The target is AnfO, an accessory protein of the iron-only nitrogenase, from Clostridium. Its binding site here consists mostly of loops, with some helical residues, and offers both hydrophobic side chains and exposed backbone.

The target sequence is: MNKEIAVLENYNGEIASFSEPGLVKVYTKQDKEWKIKDEIIFSIYKITDVNLIRERIIKMVESLGQCKIFVGRKIGGIPYSILERFEVNSWEITGRPDEFLDHVMEKEEDEERKLLESSPKSQDKYVCEPVKIGQEGRYFLDLVKVQQQNPNITTKQILVPFFKNQTFSELVISCSHVPKWFENGLDNFNLKADAQIEEKGRFKVTVKYKIC

We start from this 75-residue minibinder: GEEPIRQDQIDALYELQADYFRAIGQAGEAERYLRQIADYLSQFTVEQLLELLLYSNDEEMQEVYQRALDEALNN

Predicted starting complex, target first:
Amino acid sequence: MNKEIAVLENYNGEIASFSEPGLVKVYTKQDKEWKIKDEIIFSIYKITDVNLIRERIIKMVESLGQCKIFVGRKIGGIPYSILERFEVNSWEITGRPDEFLDHVMEKEEDEERKLLESSPKSQDKYVCEPVKIGQEGRYFLDLVKVQQQNPNITTKQILVPFFKNQTFSELVISCSHVPKWFENGLDNFNLKADAQIEEKGRFKVTVKYKIC
Amino acid sequence: GEEPIRQDQIDALYELQADYFRAIGQAGEAERYLRQIADYLSQFTVEQLLELLLYSNDEEMQEVYQRALDEALNN
Repeated sequence: MNKEIAVLENYNGEIASFSEPGLVKVYTKQDKEWKIKDEIIFSIYKITDVNLIRERIIKMVESLGQCKIFVGRKIGGIPYSILERFEVNSWEITGRPDEFLDHVMEKEEDEERKLLESSPKSQDKYVCEPVKIGQEGRYFLDLVKVQQQNPNITTKQILVPFFKNQTFSELVISCSHVPKWFENGLDNFNLKADAQIEEKGRFKVTVKYKIC
Repeated sequence: GEEPIRQDQIDALYELQADYFRAIGQAGEAERYLRQIADYLSQFTVEQLLELLLYSNDEEMQEVYQRALDEALNN
């Protein structure tokens, strides 16, 4: 693994969000000591044009070179999607870089090791969106697991983007409760749902397009 | 301006957006919910709108936030 960590910092030397003035420092570990390898001039502070915001973030992420670890105080939305596109692992941390660099590197090395050990035959499930299963447009979503891992996320936030952007032959949902908005909301997507009780406290909901 | 967006404000906004996404494909309904979203966004400061825009996961809502931001900057 490349031993570089990029950190978005404000001018007080604390880990920053994209919403404040700052710069990106690339740290590298040499002989048990973290040193600044590079400083990337970067700011989207007070920029009000989303296209320019995307352009500057892309340019900054391209400047990371071989660094695949990025730390900021808040990462999501536009920064997250760009970092994901460039396969950069992102971390949300509050504090100062010297408090966390060893921890971040240790965890990244642990995750790389786990990936190598588990990857040949099975795939880790995504917890926030339907996962393609088998062939021919079939998808599965375990809402019980997703909501346990993300208590604040709603079923609409998970499913509406999927219904809007993905054509499928069948979506099977495992849930503890059939989403109440299915009663009237699925018609808007030309979808229907059939719910079956699988076991105590668990439903299997099959979603398909309406015929005709 | 510098105040964080409250969770109840976020929750209300996300409910309106969910209603909009549910209404896609129905003539006139989606446009009505977009208008309600725009009206609700008028309560936010420039800094709050930038925060909503920056951390939005949906390109269509990013355009909606951009329009609201442009409106706030023009008066």

Every structure and binding change that follows is a computational prediction, not an observation.

The binder meets the site with its third and fourth helices. On the third, L50, L53, L54 and Y55 lie against the target, while E51 forms a salt bridge with target K74. On the fourth, Q62 and Q66 make hydrogen bonds, and L69 and L73 rest on target T48.

Does L50->A improve binding to the target? No, predicted binding is neither better nor worse. The leucine lies against target T48, whereas alanine only grazes target I47, and the binder shifts. This contact seems dispensable, but removing it gains nothing, so we keep L50.

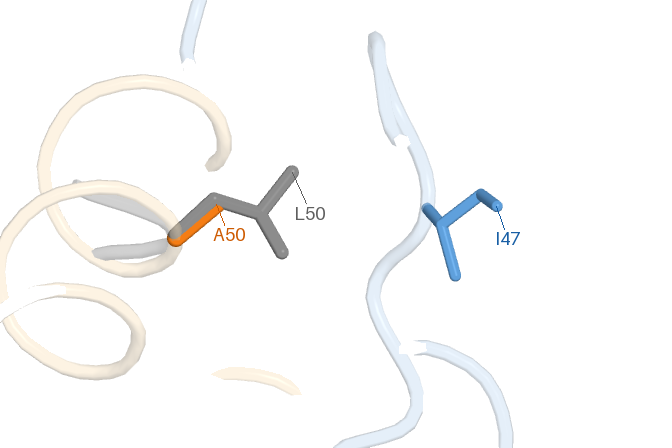
L50->A is shown near target I47, with the old side chain gray, the new one orange and the target's residues blue. In every panel, a dashed line is a polar contact in that particular model; the text follows the consensus of the predictions, so the two can differ.

Which better describes the L54->I candidate, a stronger binder than the best design so far or a weaker one? A stronger one, by prediction. Isoleucine keeps the packing against target I44 and P79 and the backbone hydrogen bond with target I78, but gives up target F18. The binder resettles, bringing Y14 and Q17 of its first helix against target T167, and its F21 against target G137. A side chain that branches nearer the backbone may fit this hydrophobic patch better, though the shift could also contribute. We carry I54 forward.

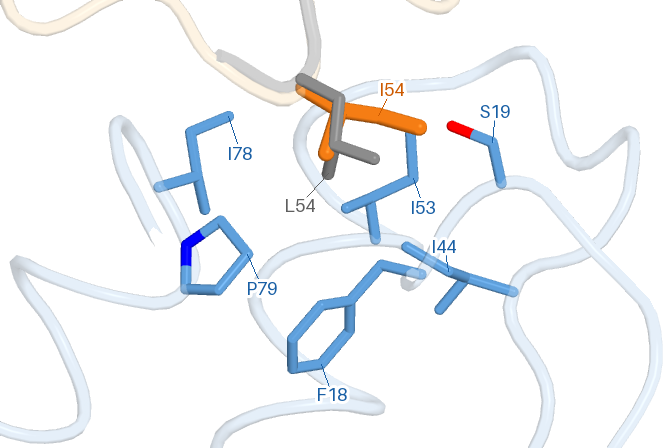
L54->I is shown among target F18, I44, I78 and P79.

Would F21->A help or hurt the interaction? Neither, really, in the model. The ring reaches from the first helix to target E136, G137, T167, F168 and S169. Alanine holds none of these, and binder Y14, Q17 and A18 lose their contacts too. This second patch therefore probably contributes little, despite its breadth. F21 stays.

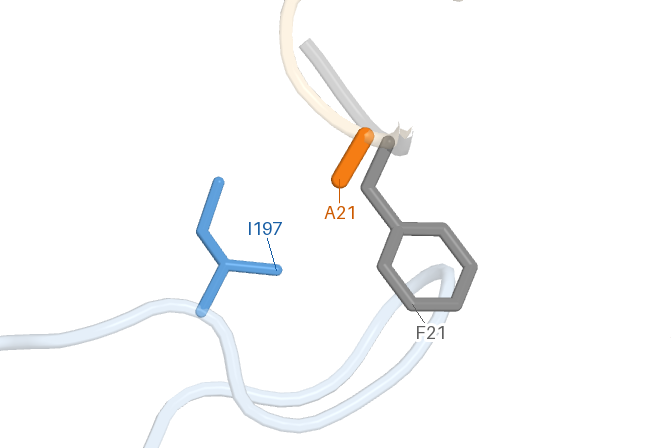
F21->A is shown with target I197.

Do Y55->M, N57->D and Q66->F together reduce affinity? Yes, they sharply reduce predicted affinity. Beforehand, binder Y55 lies along target K74, I75 and G76 and hydrogen-bonds to the backbone of target F18 and K74. Binder N57, in the following loop, bonds to target Q166 and the backbone of G77, while binder Q66 bonds to the backbone of target T48 and V50.

The candidate cannot be placed reliably, so its contacts are unknown. Methionine lacks the hydroxyl, and aspartate and phenylalanine lack the amide, so lost hydrogen bonds are a plausible cause. We cannot single out one substitution, and we keep none.

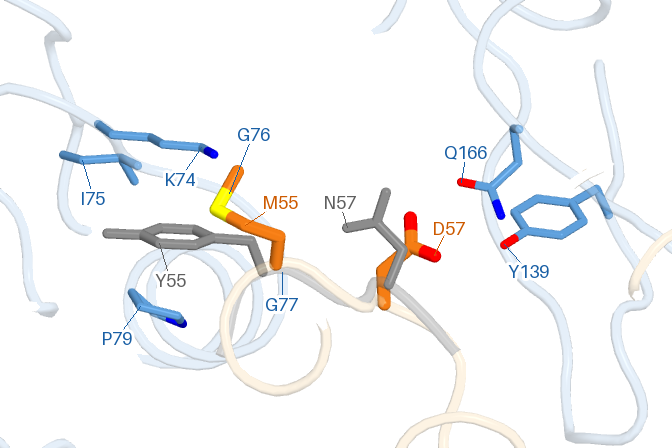
Y55->M and N57->D are shown with target K74 through G77 and Q166.

Is the candidate with L53->A and Q66->R an improvement? No, it is predicted to be a large regression. Both original residues touch target V50, and binder Q66 also bonds to the backbone there. No trustworthy arrangement emerges for the candidate. Alanine may leave V50 uncovered, and the longer, charged arginine may be unable to reproduce glutamine's bonds, but we cannot separate these effects. Both substitutions are dropped.

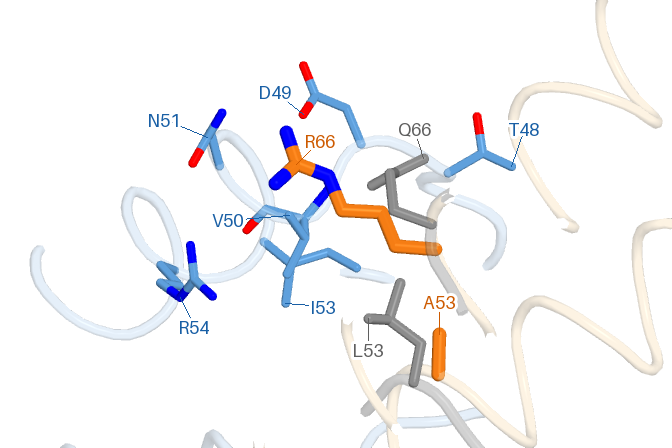
L53->A and Q66->R are shown with target T48, V50 and R54.

Does Y55->N alone make a stronger binder or a weaker one? A weaker one, the model says. Where this candidate sits is uncertain. Asparagine can form hydrogen bonds, but it is probably too short to reach tyrosine's backbone partners, and it has no ring to lay across target K74 through G76. We retain Y55.

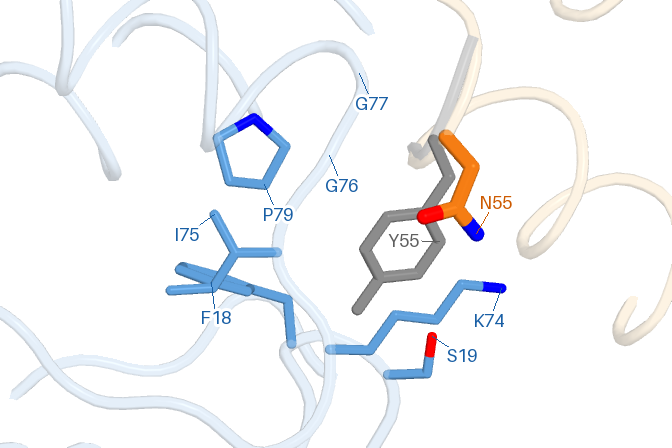
Y55->N is shown with target F18 and K74 through G77.

Would Y55->I help or hurt? It is expected to hurt. Again there is no dependable placement to inspect. Isoleucine offers hydrophobic bulk without a flat face or a hydroxyl. Taken with asparagine, this suggests that the target loop favors tyrosine's combination of reach, shape and hydrogen bonding. The best design so far is unchanged.

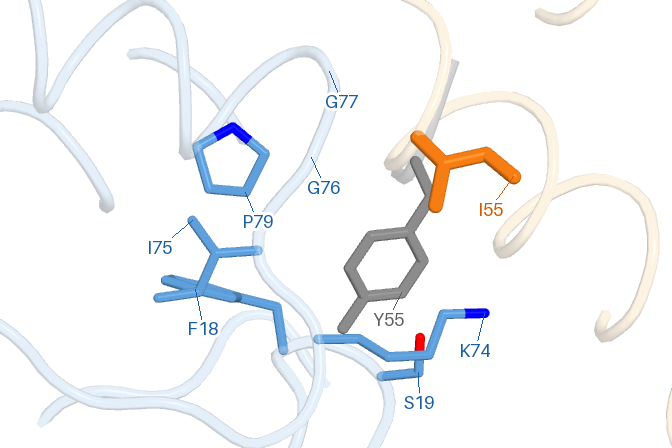
Y55->I is shown with target F18, S19 and K74 through G77.

Do Q7->A, A12->R and S56->A reduce affinity? No, they raise the computed affinity. Binder positions 7 and 12, on the first helix, make no lasting contact before or after. Position 56, in the loop, only brushes target G77 and I78 as either serine or alanine. Binder Y55 does gain packing against target F18, so the benefit may be indirect, but no single substitution can take the credit. All three go forward.

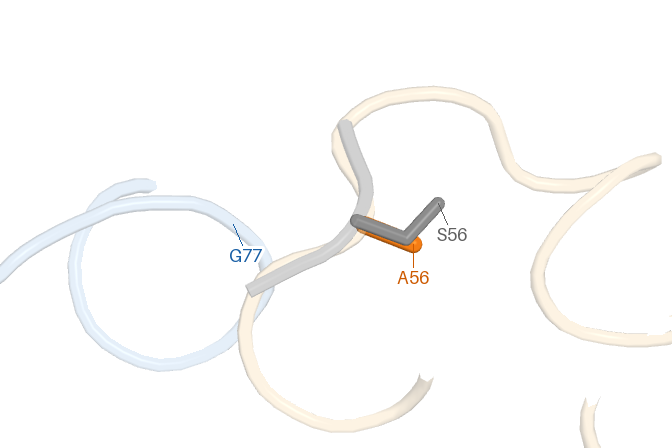
S56->A is shown beside target G77.

Does A56->L improve binding? No, the prediction is a regression. For all its added bulk, leucine still only skims target G77 and I78. The binder moves, its I54 gaining target S19 and its F21 losing target T167. Perhaps a large side chain is hard to accommodate beside this target loop. We stay with A56.

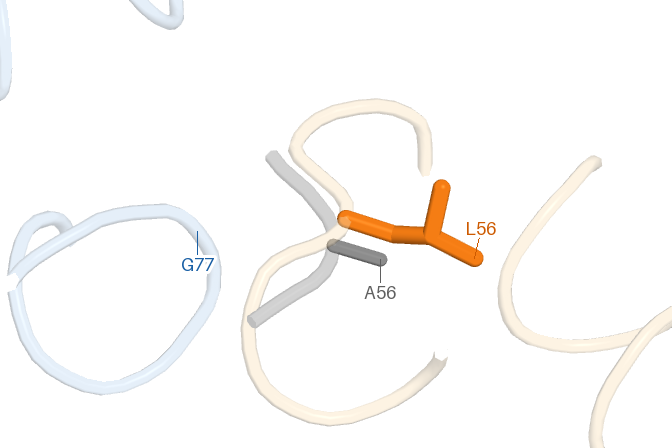
A56->L is shown beside target G77.

Is the candidate with Q17->I and A27->E stronger or weaker than the best design so far? Stronger, as modelled. On the first helix, isoleucine loses glutamine's faint touch on target T167, and loop position 27 has no stable contact in either form. The binder shifts, and its Y55 stops packing against target F18. These contacts do not explain the gain. Both substitutions are kept.

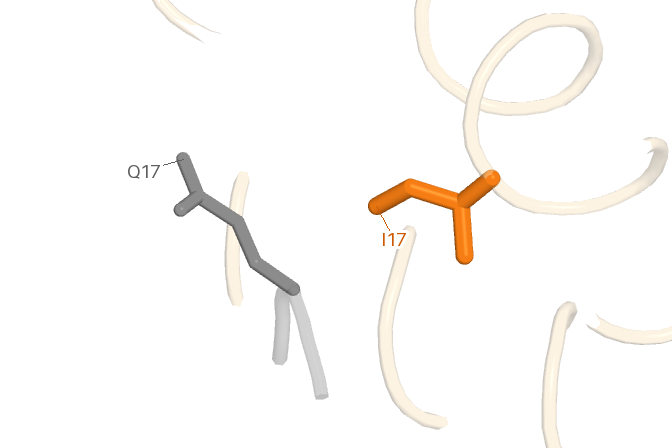
Q17->I is shown, with no target residue close enough to draw.

Would E51->Y, Y55->E and Q66->Y help or hurt the interaction? They are predicted to hurt it badly. Tyrosine at 51 removes the charge that pairs with target K74, and may also lose the hydrogen bond to target S19. Glutamate at 55 puts a charge where a ring lies against the target loop, and tyrosine at 66 replaces the amide that bonds to the backbone of target T48 and V50. The model finds no convincing fit, and any of these changes could contribute. None is carried forward.

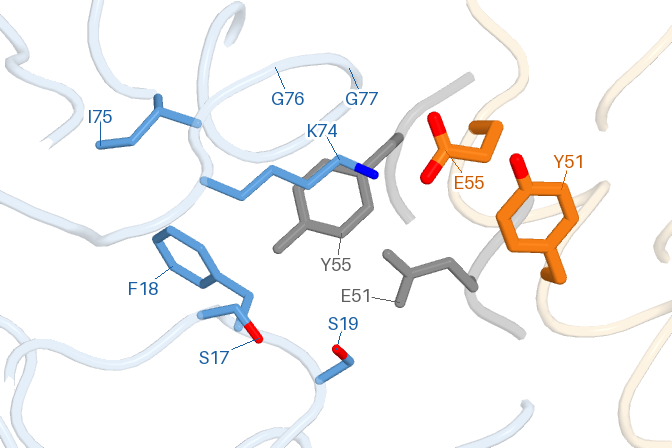
E51->Y and Y55->E are shown with target F18, S19 and K74 through G77.

Does D8->E reduce affinity? No, it leaves predicted affinity about as it is. Neither acid makes a sustained contact from this first-helix position, so lengthening the side chain while keeping its charge presumably changes little. D8 remains.

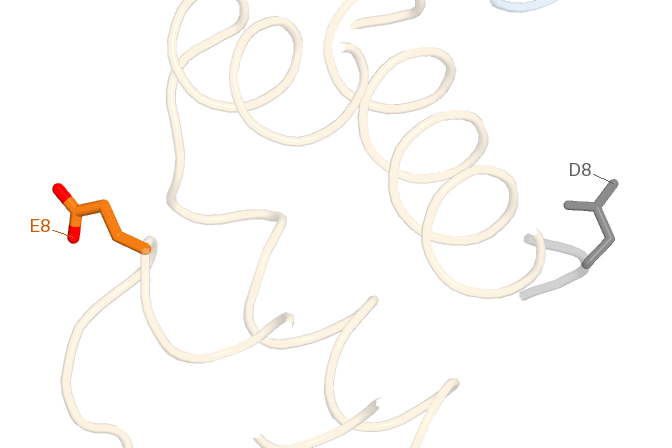
D8->E is shown, with no target residue in drawing range.

Does Y20->F represent an improvement? No, computed binding is essentially the same. The substitution removes a hydroxyl from the first helix, and although the binder shifts, neither ring settles against the target. The hydroxyl appears unimportant to the interface, and we keep Y20.

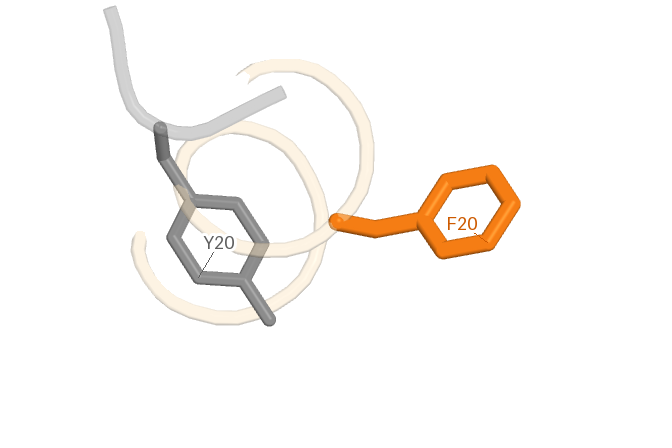
Y20->F is shown, with no target residue near enough to include.

Which describes L73->Y, a stronger binder or a weaker one? A weaker one, according to the prediction. Both side chains rest on target T48 from the fourth helix, so the contacts alone do not tell us why. The larger, more polar tyrosine may fit less comfortably there. L73 stays.

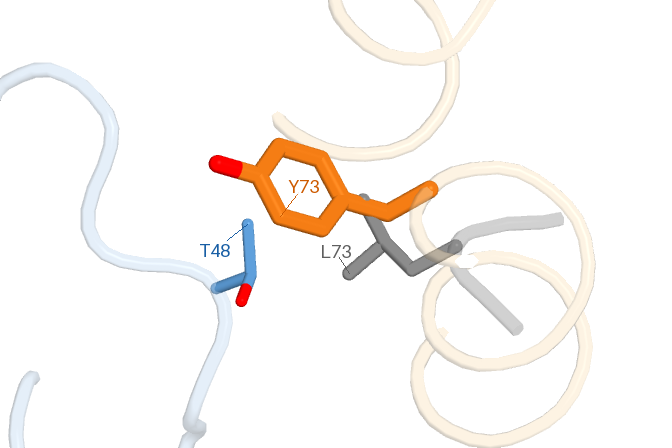
L73->Y is shown with target T48.

Would I24->R help or hurt? It helps, in the model. Neither residue at this loop position holds a steady contact with the target. The binder shifts, and its Q66 loses packing against target V50 while keeping its hydrogen bonds to the backbone. A charged residue may suit this loop better than a hydrophobic one, but the contacts do not account for the gain. We keep R24.

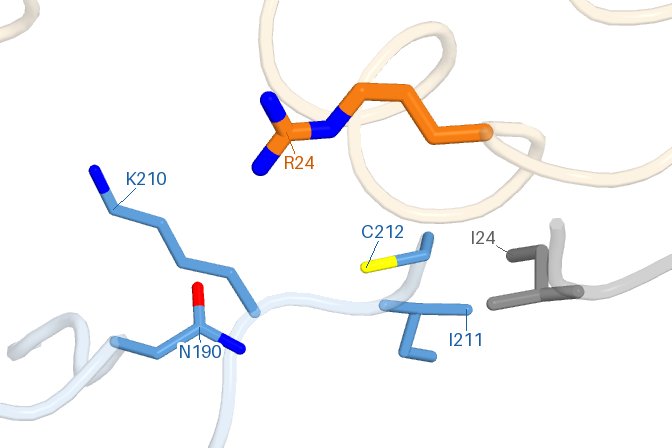
I24->R is shown with target N190, K210, I211 and C212.

That candidate is the overall best. It carries Q7->A, A12->R, Q17->I, I24->R, A27->E, L54->I and S56->A, and it is predicted to bind far better than the starting design, with a confidently modelled interface.

Its sequence is: GEEPIRADQIDRLYELIADYFRARGQEGEAERYLRQIADYLSQFTVEQLLELLIYANDEEMQEVYQRALDEALNN

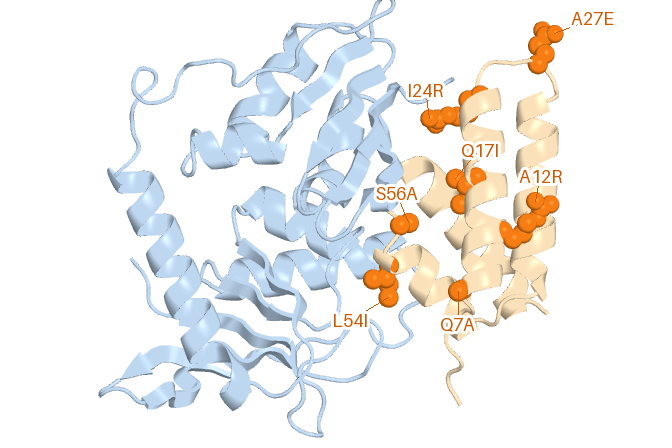
The final complex is shown with the target pale blue, the binder pale orange and the side chains that differ from the start as orange spheres.

So what does this target want from a binder? The predictions favor an interface carried by the third and fourth helices, combining hydrophobic packing with hydrogen bonds to the target's backbone. They prefer isoleucine to leucine at binder position 54, against target I44 and P79. They favor tyrosine at 55, along target K74 through G76, a small residue at 56, and leucine over tyrosine at 73, on target T48.

The best design also keeps an acid at 51 for target K74, leucines at 53 and 69 for target V50 and T48, a glutamine at 62 for target R54, and amides at 57 and 66 for the target's backbone. None of these is tested alone, so their individual importance is less certain.

Binder positions 8, 20, 21 and 50 tolerate the substitutions tried, and several predicted gains come with changes that make little or no contact. The predictions argue against replacing Y55, adding bulk at 56 or 73, and changing Q66 together with other interface residues.